A binder for this site had to cover exposed hydrophobic side chains while accommodating the charged groups around them, which are costly to strip of water unless they find a partner. The target was a PTS EIIA type-4 domain-containing protein from Bacillota.

Target sequence: MIGLIVTGHANFGSGMTSSVNLIAGEQEAYRYVDFLPTYGTEELTEEIAKAMDELKDCEGIIIFTDLMGGSPFNVAASLGHGKENVRIVAGTNLPMLVEIVMSRKFMDDLDGLVESVLETGKEQVTKYEFKQVVQEESEDGI

The starting design was a helical minibinder of 91 residues: GDAARRRRVRRRRRRLSRGERRREERILRRAVRYWKRLRVAAQGGPDLSDEEKRRLREKADRVVEMMAEYFESPDPDLDELERALEELERQ

Backbone model:
């Protein structure tokens, strides 16, 4: 199974996880790490490394981060450097996470899983298109 | 005995061509997206009855079962997989 780590600023990790649990149920081989305002980079590094160690028996690990270039992303990239079975994703949204918790149960191609969630994340960022609904107004029977 | 020490025989799945793997990926992504839509719909709040929510969750479970059965087969059949998904989507 491919392990998952969700990390980001403040309660991004725990907040996203609460939504994942509601929609998809509790997940095995899944960790989150919150980069709380009182944390320095050292504490963040230790927590992400601990999460990776707890998932060491997984066939691979995907680390989902909030902002490209932010500390969670940079720390994850540093910790994953040189590891063939680790991937780091930025710009994470809820559709990506809900997909990966299911698709990882059936697909074991690490790069294929990453490409699929990236496509989903981009596709699901959209706007509502209003359609004008013409209703007949029953005024005086005209 | 020595039978218990035999190496575990891995189930051998027929290898798909590169074109078949791309088609497989497209069908499975469609199935996962449909499953996601069902799970999200089942959260529908007070506007859905408990029975309607249950039906959506059961249909989502059938999508999972369809995918599991496909992966348990040593001889993958993409036409059957796609047909099974289409049938679920019509119900």
């Amino acid at each position: 199974m491919i392990g998952l780590i969700v990390t980001g600023h403040a309660n991004f990790g725990s907040g996203m996880t609460s939504s994942v649990n509601l929609i998809a149920g509790e997940q095995e081989a899944y960790r989150y790490v919150d980069f709380l305002p009182t944390y320095g980079t050292e504490e963040l590094t230790e927590e992400i490394a601990k999460a990776m160690d707890e998932l060491k028996d997984c066939e691979g690990i995907i680390i989902f981060t909030d902002l490209m270039g932010g500390s969670p992303f940079n720390v994850a990239a540093s910790l994953g450097h040189g590891k063939e079975n680790v991937r780091i994703v930025a710009g994470t949204n809820l559709p990506m996470l809900v997909e990966i918790v299911m698709s990882r149960k059936f697909m074991d191609d690490l790069d294929g899983l990453v490409e699929s969630v990236l496509e989903t994340g981009k596709e699901q960022v959209t706007k509502y298109e209003f359609k004008q609904v013409v209703q007949e107004e029953s005024e005086d029977g005209i | 005995g020595d039978a218990a020490r035999r190496r575990r025989v891995r189930r051998r799945r027929r290898r798909l061509s590169r074109g078949e793997r791309r088609r497989e990926e497209r069908i499975l992504r469609r199935a996962v997206r449909y499953w996601k839509r069902l799970r999200v719909a089942a959260q529908g709040g007070p506007d859905l009855s408990d029975e309607e929510k249950r039906r959506l969750r059961e249909k989502a479970d059938r999508v999972v079962e369809m995918m599991a059965e496909y992966f348990e087969s040593p001889d993958p059949d993409l036409d059957e997989l796609e047909r099974a998904l289409e049938e679920l989507e019509r119900q």

Its helix 2 lay along target Leu22, Ile23, Val98, Met102 and Met107, while helix 3 met target Met102 and Phe106. All structures and outcomes here were computed, and none was measured. Each trial mutated the reference, meaning the best binder up to that point.

## Trial 1: Position 33

Here Arg33 to Thr kept predicted binding steady, and the reference stood. Arg33, on helix 2, had formed a salt bridge with target Glu123, whereas threonine found no lasting partner. Binder Arg29 took over the bridge, which may have offset the loss.

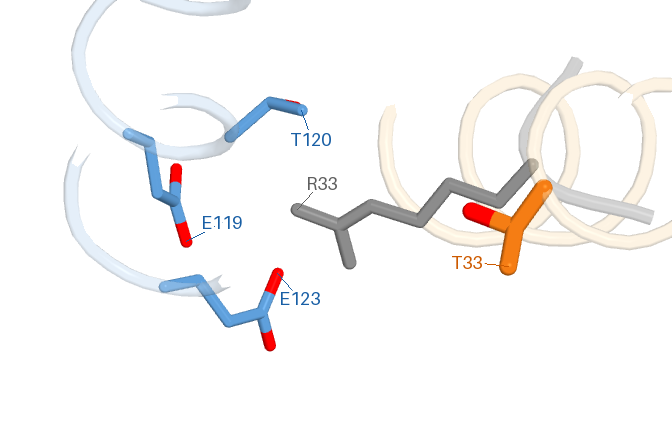
Arg33 to Thr, with the old side chain in gray, the new in orange, and target Glu119, Thr120 and Glu123 in blue. The close-ups each come from a single predicted structure, whose polar contacts are dashed; only those that persist from model to model count as bonds in the text.

## Trial 2: Position 32

Following Val32 to Asn, the target was predicted to be bound less well than by the reference. This helix 2 valine had rested against target Glu99, Met102 and Ser103. The variant could not be placed reliably, so its contacts were unknown, but burying a polar amide in place of valine was plausibly costly.

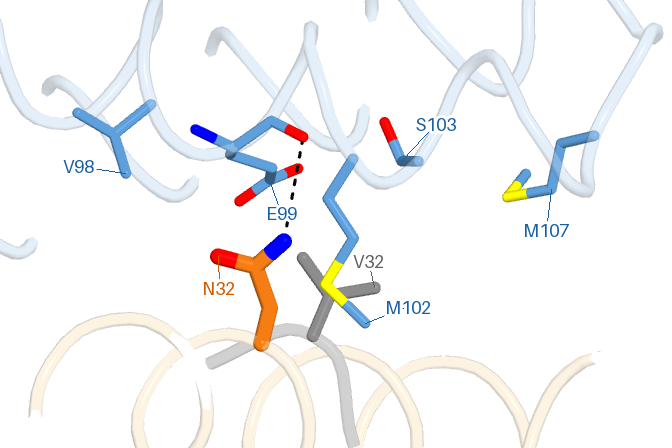
Val32 to Asn, with target Glu99, Met102 and Ser103.

## Trial 3: Position 40

The complex bearing Val40 to Ile was modelled as about as tight as the reference. Both side chains only grazed target Ile23 from helix 2. The binder shifted, gaining contacts with target Lys105, Phe106 and Met107 but losing some with Ser116 and Met102, apparently an even trade. Valine was retained.

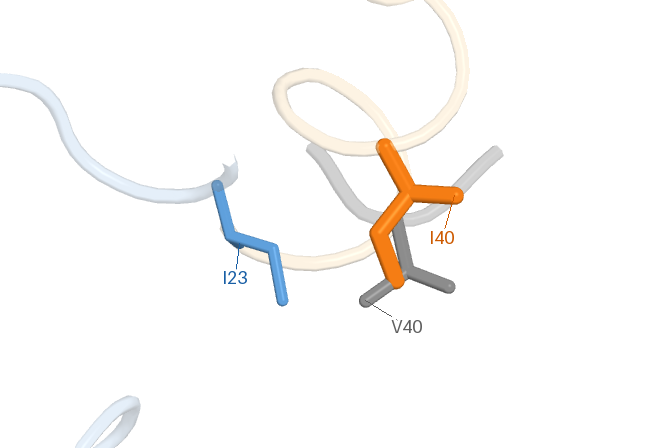
Val40 to Ile beside target Ile23.

## Trial 4: Position 5

The Arg5 to Leu variant was predicted to bind far better and became the reference. Arginine had made no stable contact from helix 1, whereas leucine packed against target Phe106, a good match of aliphatic side chain and aromatic ring.

Its neighbours also engaged. Binder Asp2 paired with target Lys105, and binder Arg6 formed a salt bridge with target Glu59 and a hydrogen bond to the backbone of target Arg104. One hydrophobic anchor seemed to have recruited helix 1 into the interface.

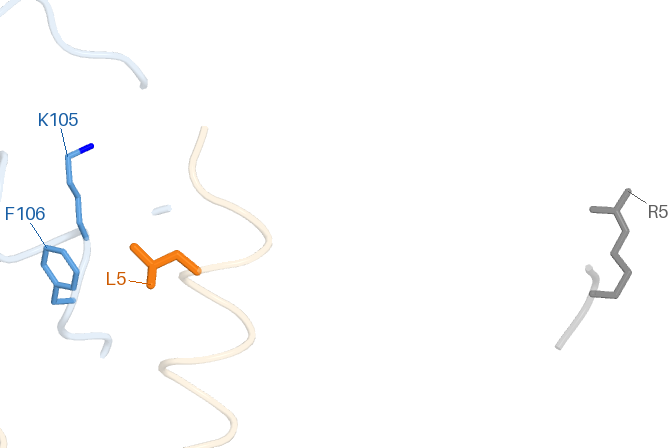
Arg5 to Leu near target Lys105 and Phe106, with the old binder laid onto the new pose.

## Trial 5: Position 36

Here Lys36 to Arg raised predicted binding and was carried forward. Both residues lay against target Val98 from helix 2, so the contacts did not explain the gain. Arginine keeps a long aliphatic stem while offering more hydrogen-bond donors, which may have suited the polar surroundings.

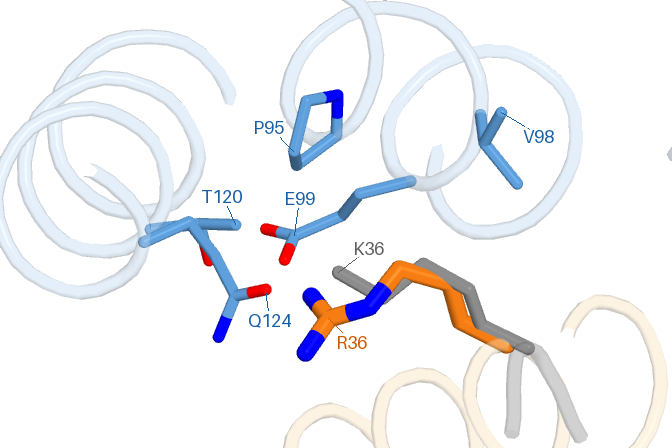
Lys36 to Arg among target Pro95, Val98, Glu99, Thr120 and Gln124.

## Trial 6: Position 6

Following Arg6 to Asn, computed binding was weaker than with the reference. From helix 1, arginine had bridged to target Glu59, hydrogen-bonded to the backbone of target Arg104 and Met107, and leaned on Asp108. Asparagine made only a hydrogen bond to the backbone of target Met1, and binder Val9 lost contact with target Asp108. The short, neutral amide probably lacked the reach and charge to sustain this network.

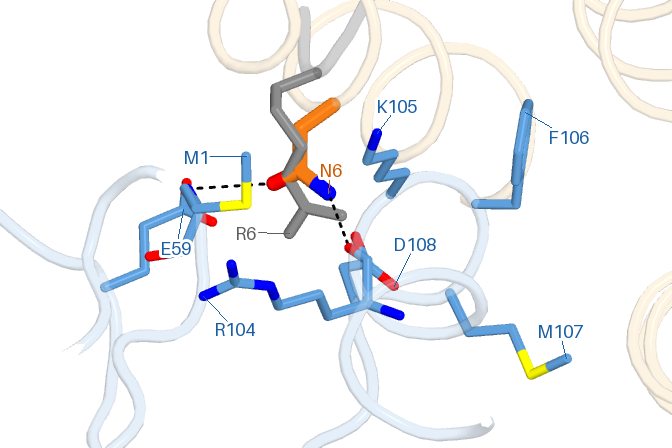
Arg6 to Asn, with target Met1, Glu59, Arg104, Met107 and Asp108.

## Trial 7: Position 5

The complex bearing Leu5 to Ala was predicted to be looser than the reference. Alanine gave up the packing against target Phe106, and new contacts from binder Tyr34 and Arg37 to target Ile142 did not compensate. Since both alanine and arginine fared worse than leucine, the earlier gain likely involved hydrophobic bulk as well as any benefit from removing a charge.

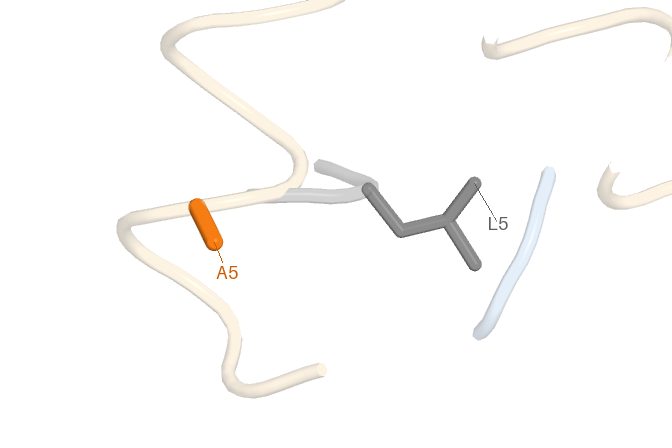
Leu5 to Ala, with the old binder laid onto the new pose.

## Trial 8: Positions 29, 43 and 68

The variant combining Arg29 to Thr, Gln43 to Val and Ala68 to Thr was predicted to bind better, and all three mutations entered the reference. On helix 2, Val43 settled onto target Leu22 and Ile23, which glutamine had only brushed in the preceding reference. Thr29 largely gave up arginine's packing against target Met107 and Ser116. On helix 3, position 68 stayed at the margin of target Phe106.

Binder Arg6 also gained a hydrogen bond to the backbone of target Lys105, and binder Arg36 reached target Pro95. The hydrophobic match at Val43 was a plausible contributor, but none of these mutations was tested alone.

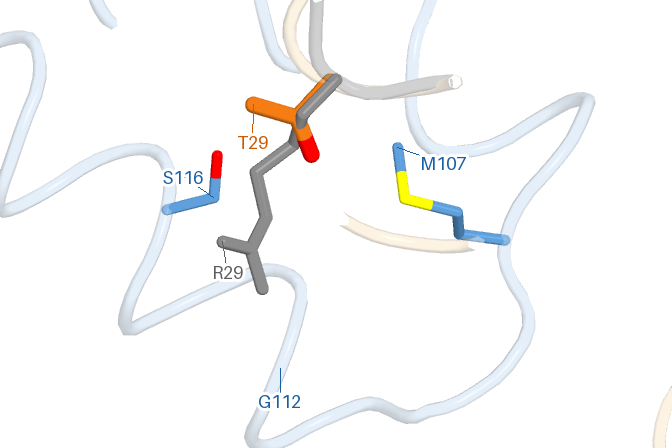
Arg29 to Thr near target Met107, Gly112 and Ser116.

## Trial 9: Positions 2, 8 and 83

Here Asp2 to Asn, Arg8 to Asn and Arg83 to Ala together left predicted binding level and were not kept. Asp2, on helix 1, had touched target Met1 and sat near the like charge of target Glu28. Asparagine hydrogen-bonded to that glutamate instead, but binder Arg6 lost its bond to the target Lys105 backbone. Positions 8 and 83, on helices 1 and 4, had no lasting target contact before or after.

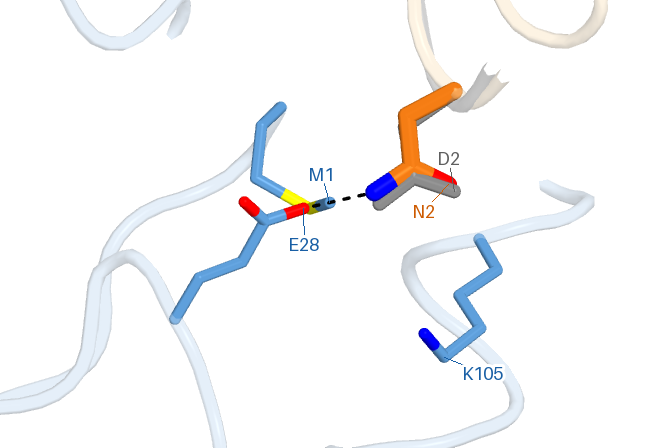
Asp2 to Asn, with target Met1, Glu28 and Lys105.

## Trial 10: Position 59

Following Lys59 to Leu, the target was expected to be bound about as well as by the reference, which stayed in place. Neither residue engaged the target from this helix 3 position, so the added hydrophobicity presumably had nothing there to cover.

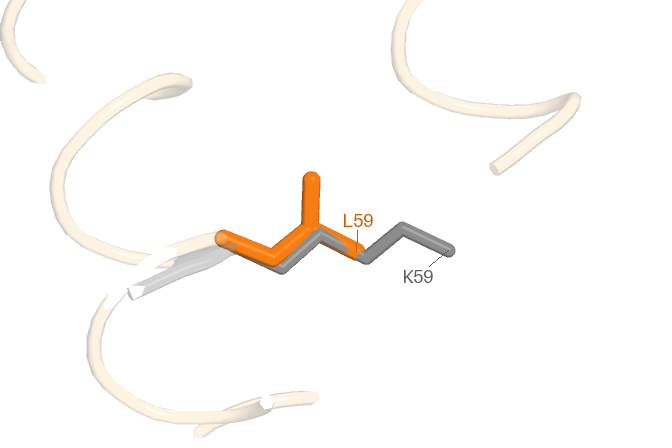
Lys59 to Leu on the binder.

## Trial 11: Positions 2, 10 and 34

The complex bearing Asp2 to Asn, Arg10 to Lys and Tyr34 to Phe was similar to the reference in predicted affinity, and the set was dropped. This time Asn2 only skimmed target Met1 and Glu28. Lys10, on helix 1, preserved the salt bridge to target Glu59, while position 34 on helix 2 remained unengaged. Binder Arg6 lost contacts with target Lys105 and Asp108. Once more, a set that removed the charge at position 2 brought no net gain.

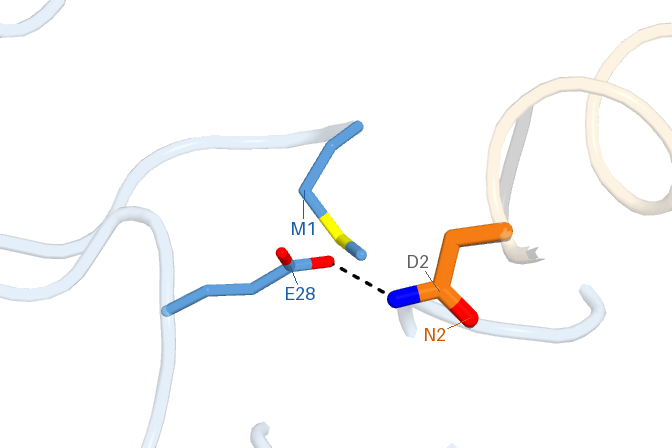
Asp2 to Asn beside target Met1 and Glu28.

## Trial 12: Position 10

The Arg10 to Lys variant was predicted to bind about equally well, so arginine stayed. Lysine kept the salt bridge with target Glu59 and also packed against it, while binder Arg6 lost its bond to the target Lys105 backbone. Either positive side chain appeared adequate here.

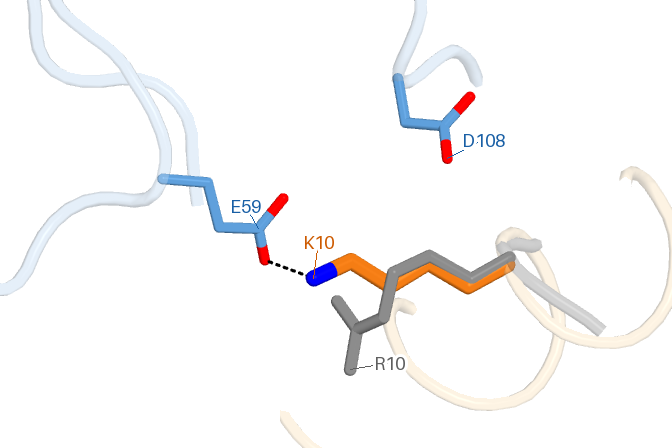
Arg10 to Lys near target Glu59 and Asp108.

## Trial 13: Position 35

Here Trp35 to Val lowered predicted binding. The broad indole on helix 2 had spanned target Ala24, Val98 and Met102, whereas valine scarcely reached Met102. Binder Leu28 and Val32 also lost packing against target Met107 and Glu99 respectively, and binder Arg39 lost its hydrogen bond to the target Ile23 backbone. Hydrophobicity alone seemed insufficient, and tryptophan's size probably helped to seat the whole helix.

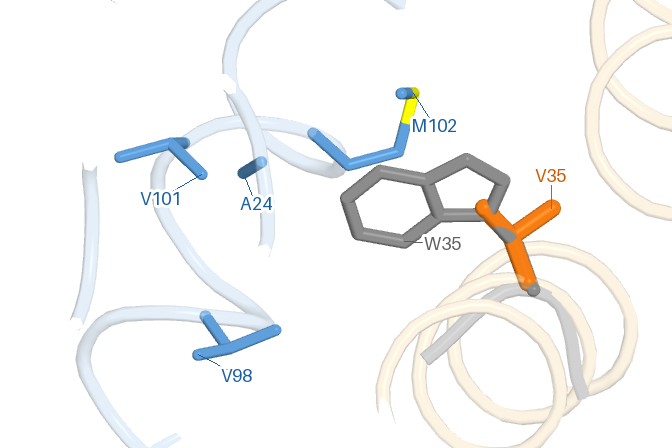
Trp35 to Val, with target Ala24, Val98, Val101 and Met102.

## Trial 14: Position 17

Following Ser17 to Thr, computed binding was on a par with the reference, and the mutation was not adopted. This loop position held no steady contact with the target in either form, consistent with an extra methyl group mattering little.

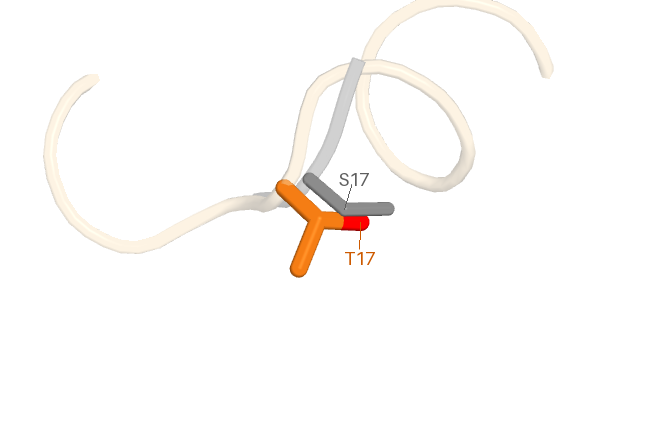
Ser17 to Thr on the binder.

## Trial 15: Positions 28, 33 and 43

The complex bearing Leu28 to Pro, Arg33 to Tyr and Val43 to Met was predicted to be far looser than the reference. In this reference, unlike the starting design, Arg33 had formed salt bridges with target Glu99 and Glu119 and hydrogen bonds with Ser116 and Thr120. Tyrosine merely grazed target Gln124. Pro28 lost most of leucine's contact with target Met107, while Met43 still covered target Leu22 and Ile23.

The binder shifted, and its Leu5 came off target Phe106. Proline lacks a backbone amide hydrogen and may have disturbed helix 2, but its effect could not be separated from those of the other mutations.

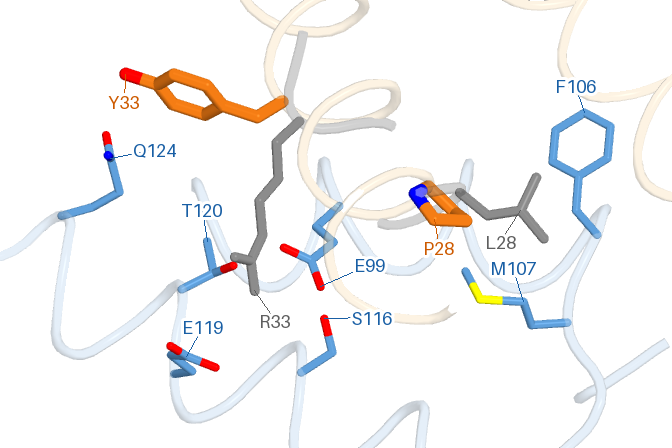
Arg33 to Tyr and Leu28 to Pro, with target Glu99, Met107, Ser116, Glu119, Thr120 and Gln124.

## Trial 16: Positions 25, 28 and 33

The variant combining Glu25 to Gln, Leu28 to Phe and Arg33 to Tyr, all on helix 2, was predicted to bind far worse. Gln25 removed a like charge near target Asp109 but gave up packing against target Met107. Phe28 spread over target Ser103, Phe106 and Met107, and Tyr33 replaced arginine's network with a hydrogen bond to target Glu123.

Again the binder moved and its Leu5 left target Phe106. Tyr33 was common to both large losses, making it a suspect, though the bulkier Phe28 could also have displaced helix 1.

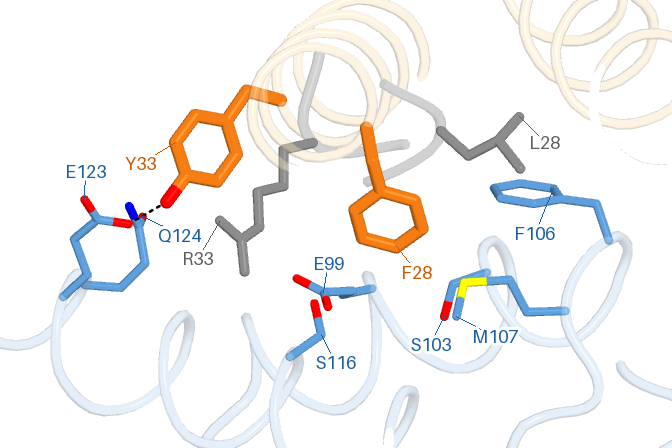
Arg33 to Tyr and Leu28 to Phe, with target Glu99, Ser103, Phe106, Met107 and Glu123.

## Trial 17: Position 6

Here Arg6 to Asp weakened predicted binding. Aspartate touched only target Met1, forfeiting the salt bridge to target Glu59, the packing against Asp108 and the backbone bonds to Arg104, Lys105 and Met107. A carboxylate can neither pair with glutamate nor donate hydrogen bonds to carbonyls. As neutral asparagine had also fared worse, the loss of arginine's interactions was a likelier common cause than repulsion.

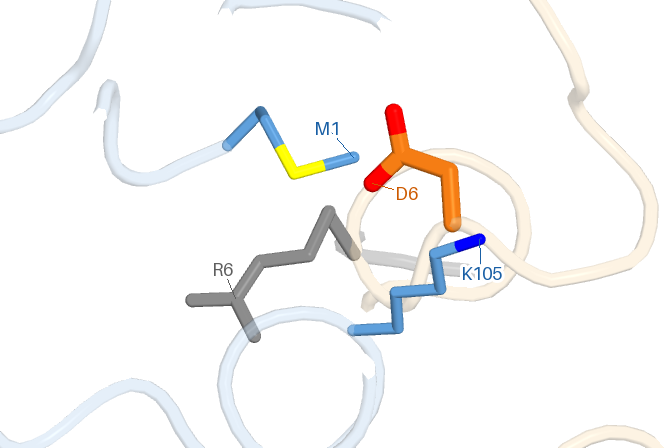
Arg6 to Asp near target Met1 and Lys105, with the old binder laid onto the new pose.

## The resulting design

The best design was the reference established in trial 8, predicted to bind far better than the start and modelled with a confident interface. It carried Arg5 to Leu, Arg29 to Thr, Lys36 to Arg, Gln43 to Val and Ala68 to Thr.

Final sequence: GDAALRRRVRRRRRRLSRGERRREERILTRAVRYWRRLRVAAVGGPDLSDEEKRRLREKADRVVEMMTEYFESPDPDLDELERALEELERQ

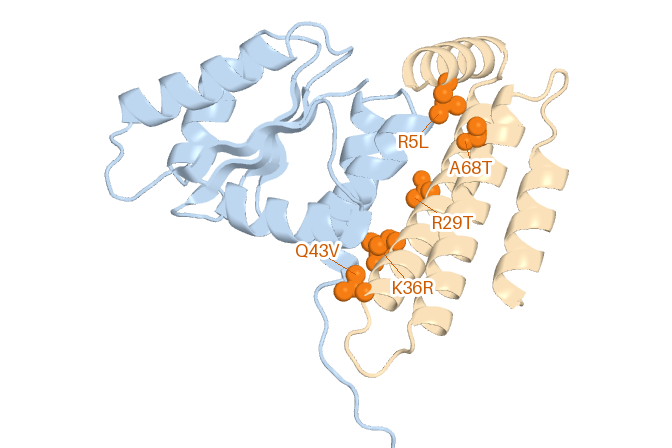
The final complex, with the target in pale blue, the binder in pale orange and side chains that differ from the start as orange spheres.

The predictions favored a hydrophobic strip along binder helix 2: a compact nonpolar Val32 against target Met102 and its neighbours, and a large aromatic Trp35 across target Ala24, Val98 and Met102. Binder Leu28 and Val43 extended the strip, though neither was tested alone. Target Phe106, already met by binder Met67 and Phe71, was better served when leucine at binder position 5 joined them.

Around this core, the predictions favored long, positive side chains on the binder: Arg6 for target Glu59 and the nearby backbone, arginine or lysine at position 10, and Arg36, which in the final model lay on target Pro95 and Val98 and hydrogen-bonded to Gln124. Binder Arg33 was replaceable by threonine at the start but probably mattered once it engaged target Glu99 and Glu119.

Mutations away from the interface offered no predicted gain. The changes to avoid were shrinking binder Leu5 or Trp35, placing a polar amide at position 32, putting a short neutral or acidic residue at position 6, and combining tyrosine at 33 with proline or phenylalanine at 28.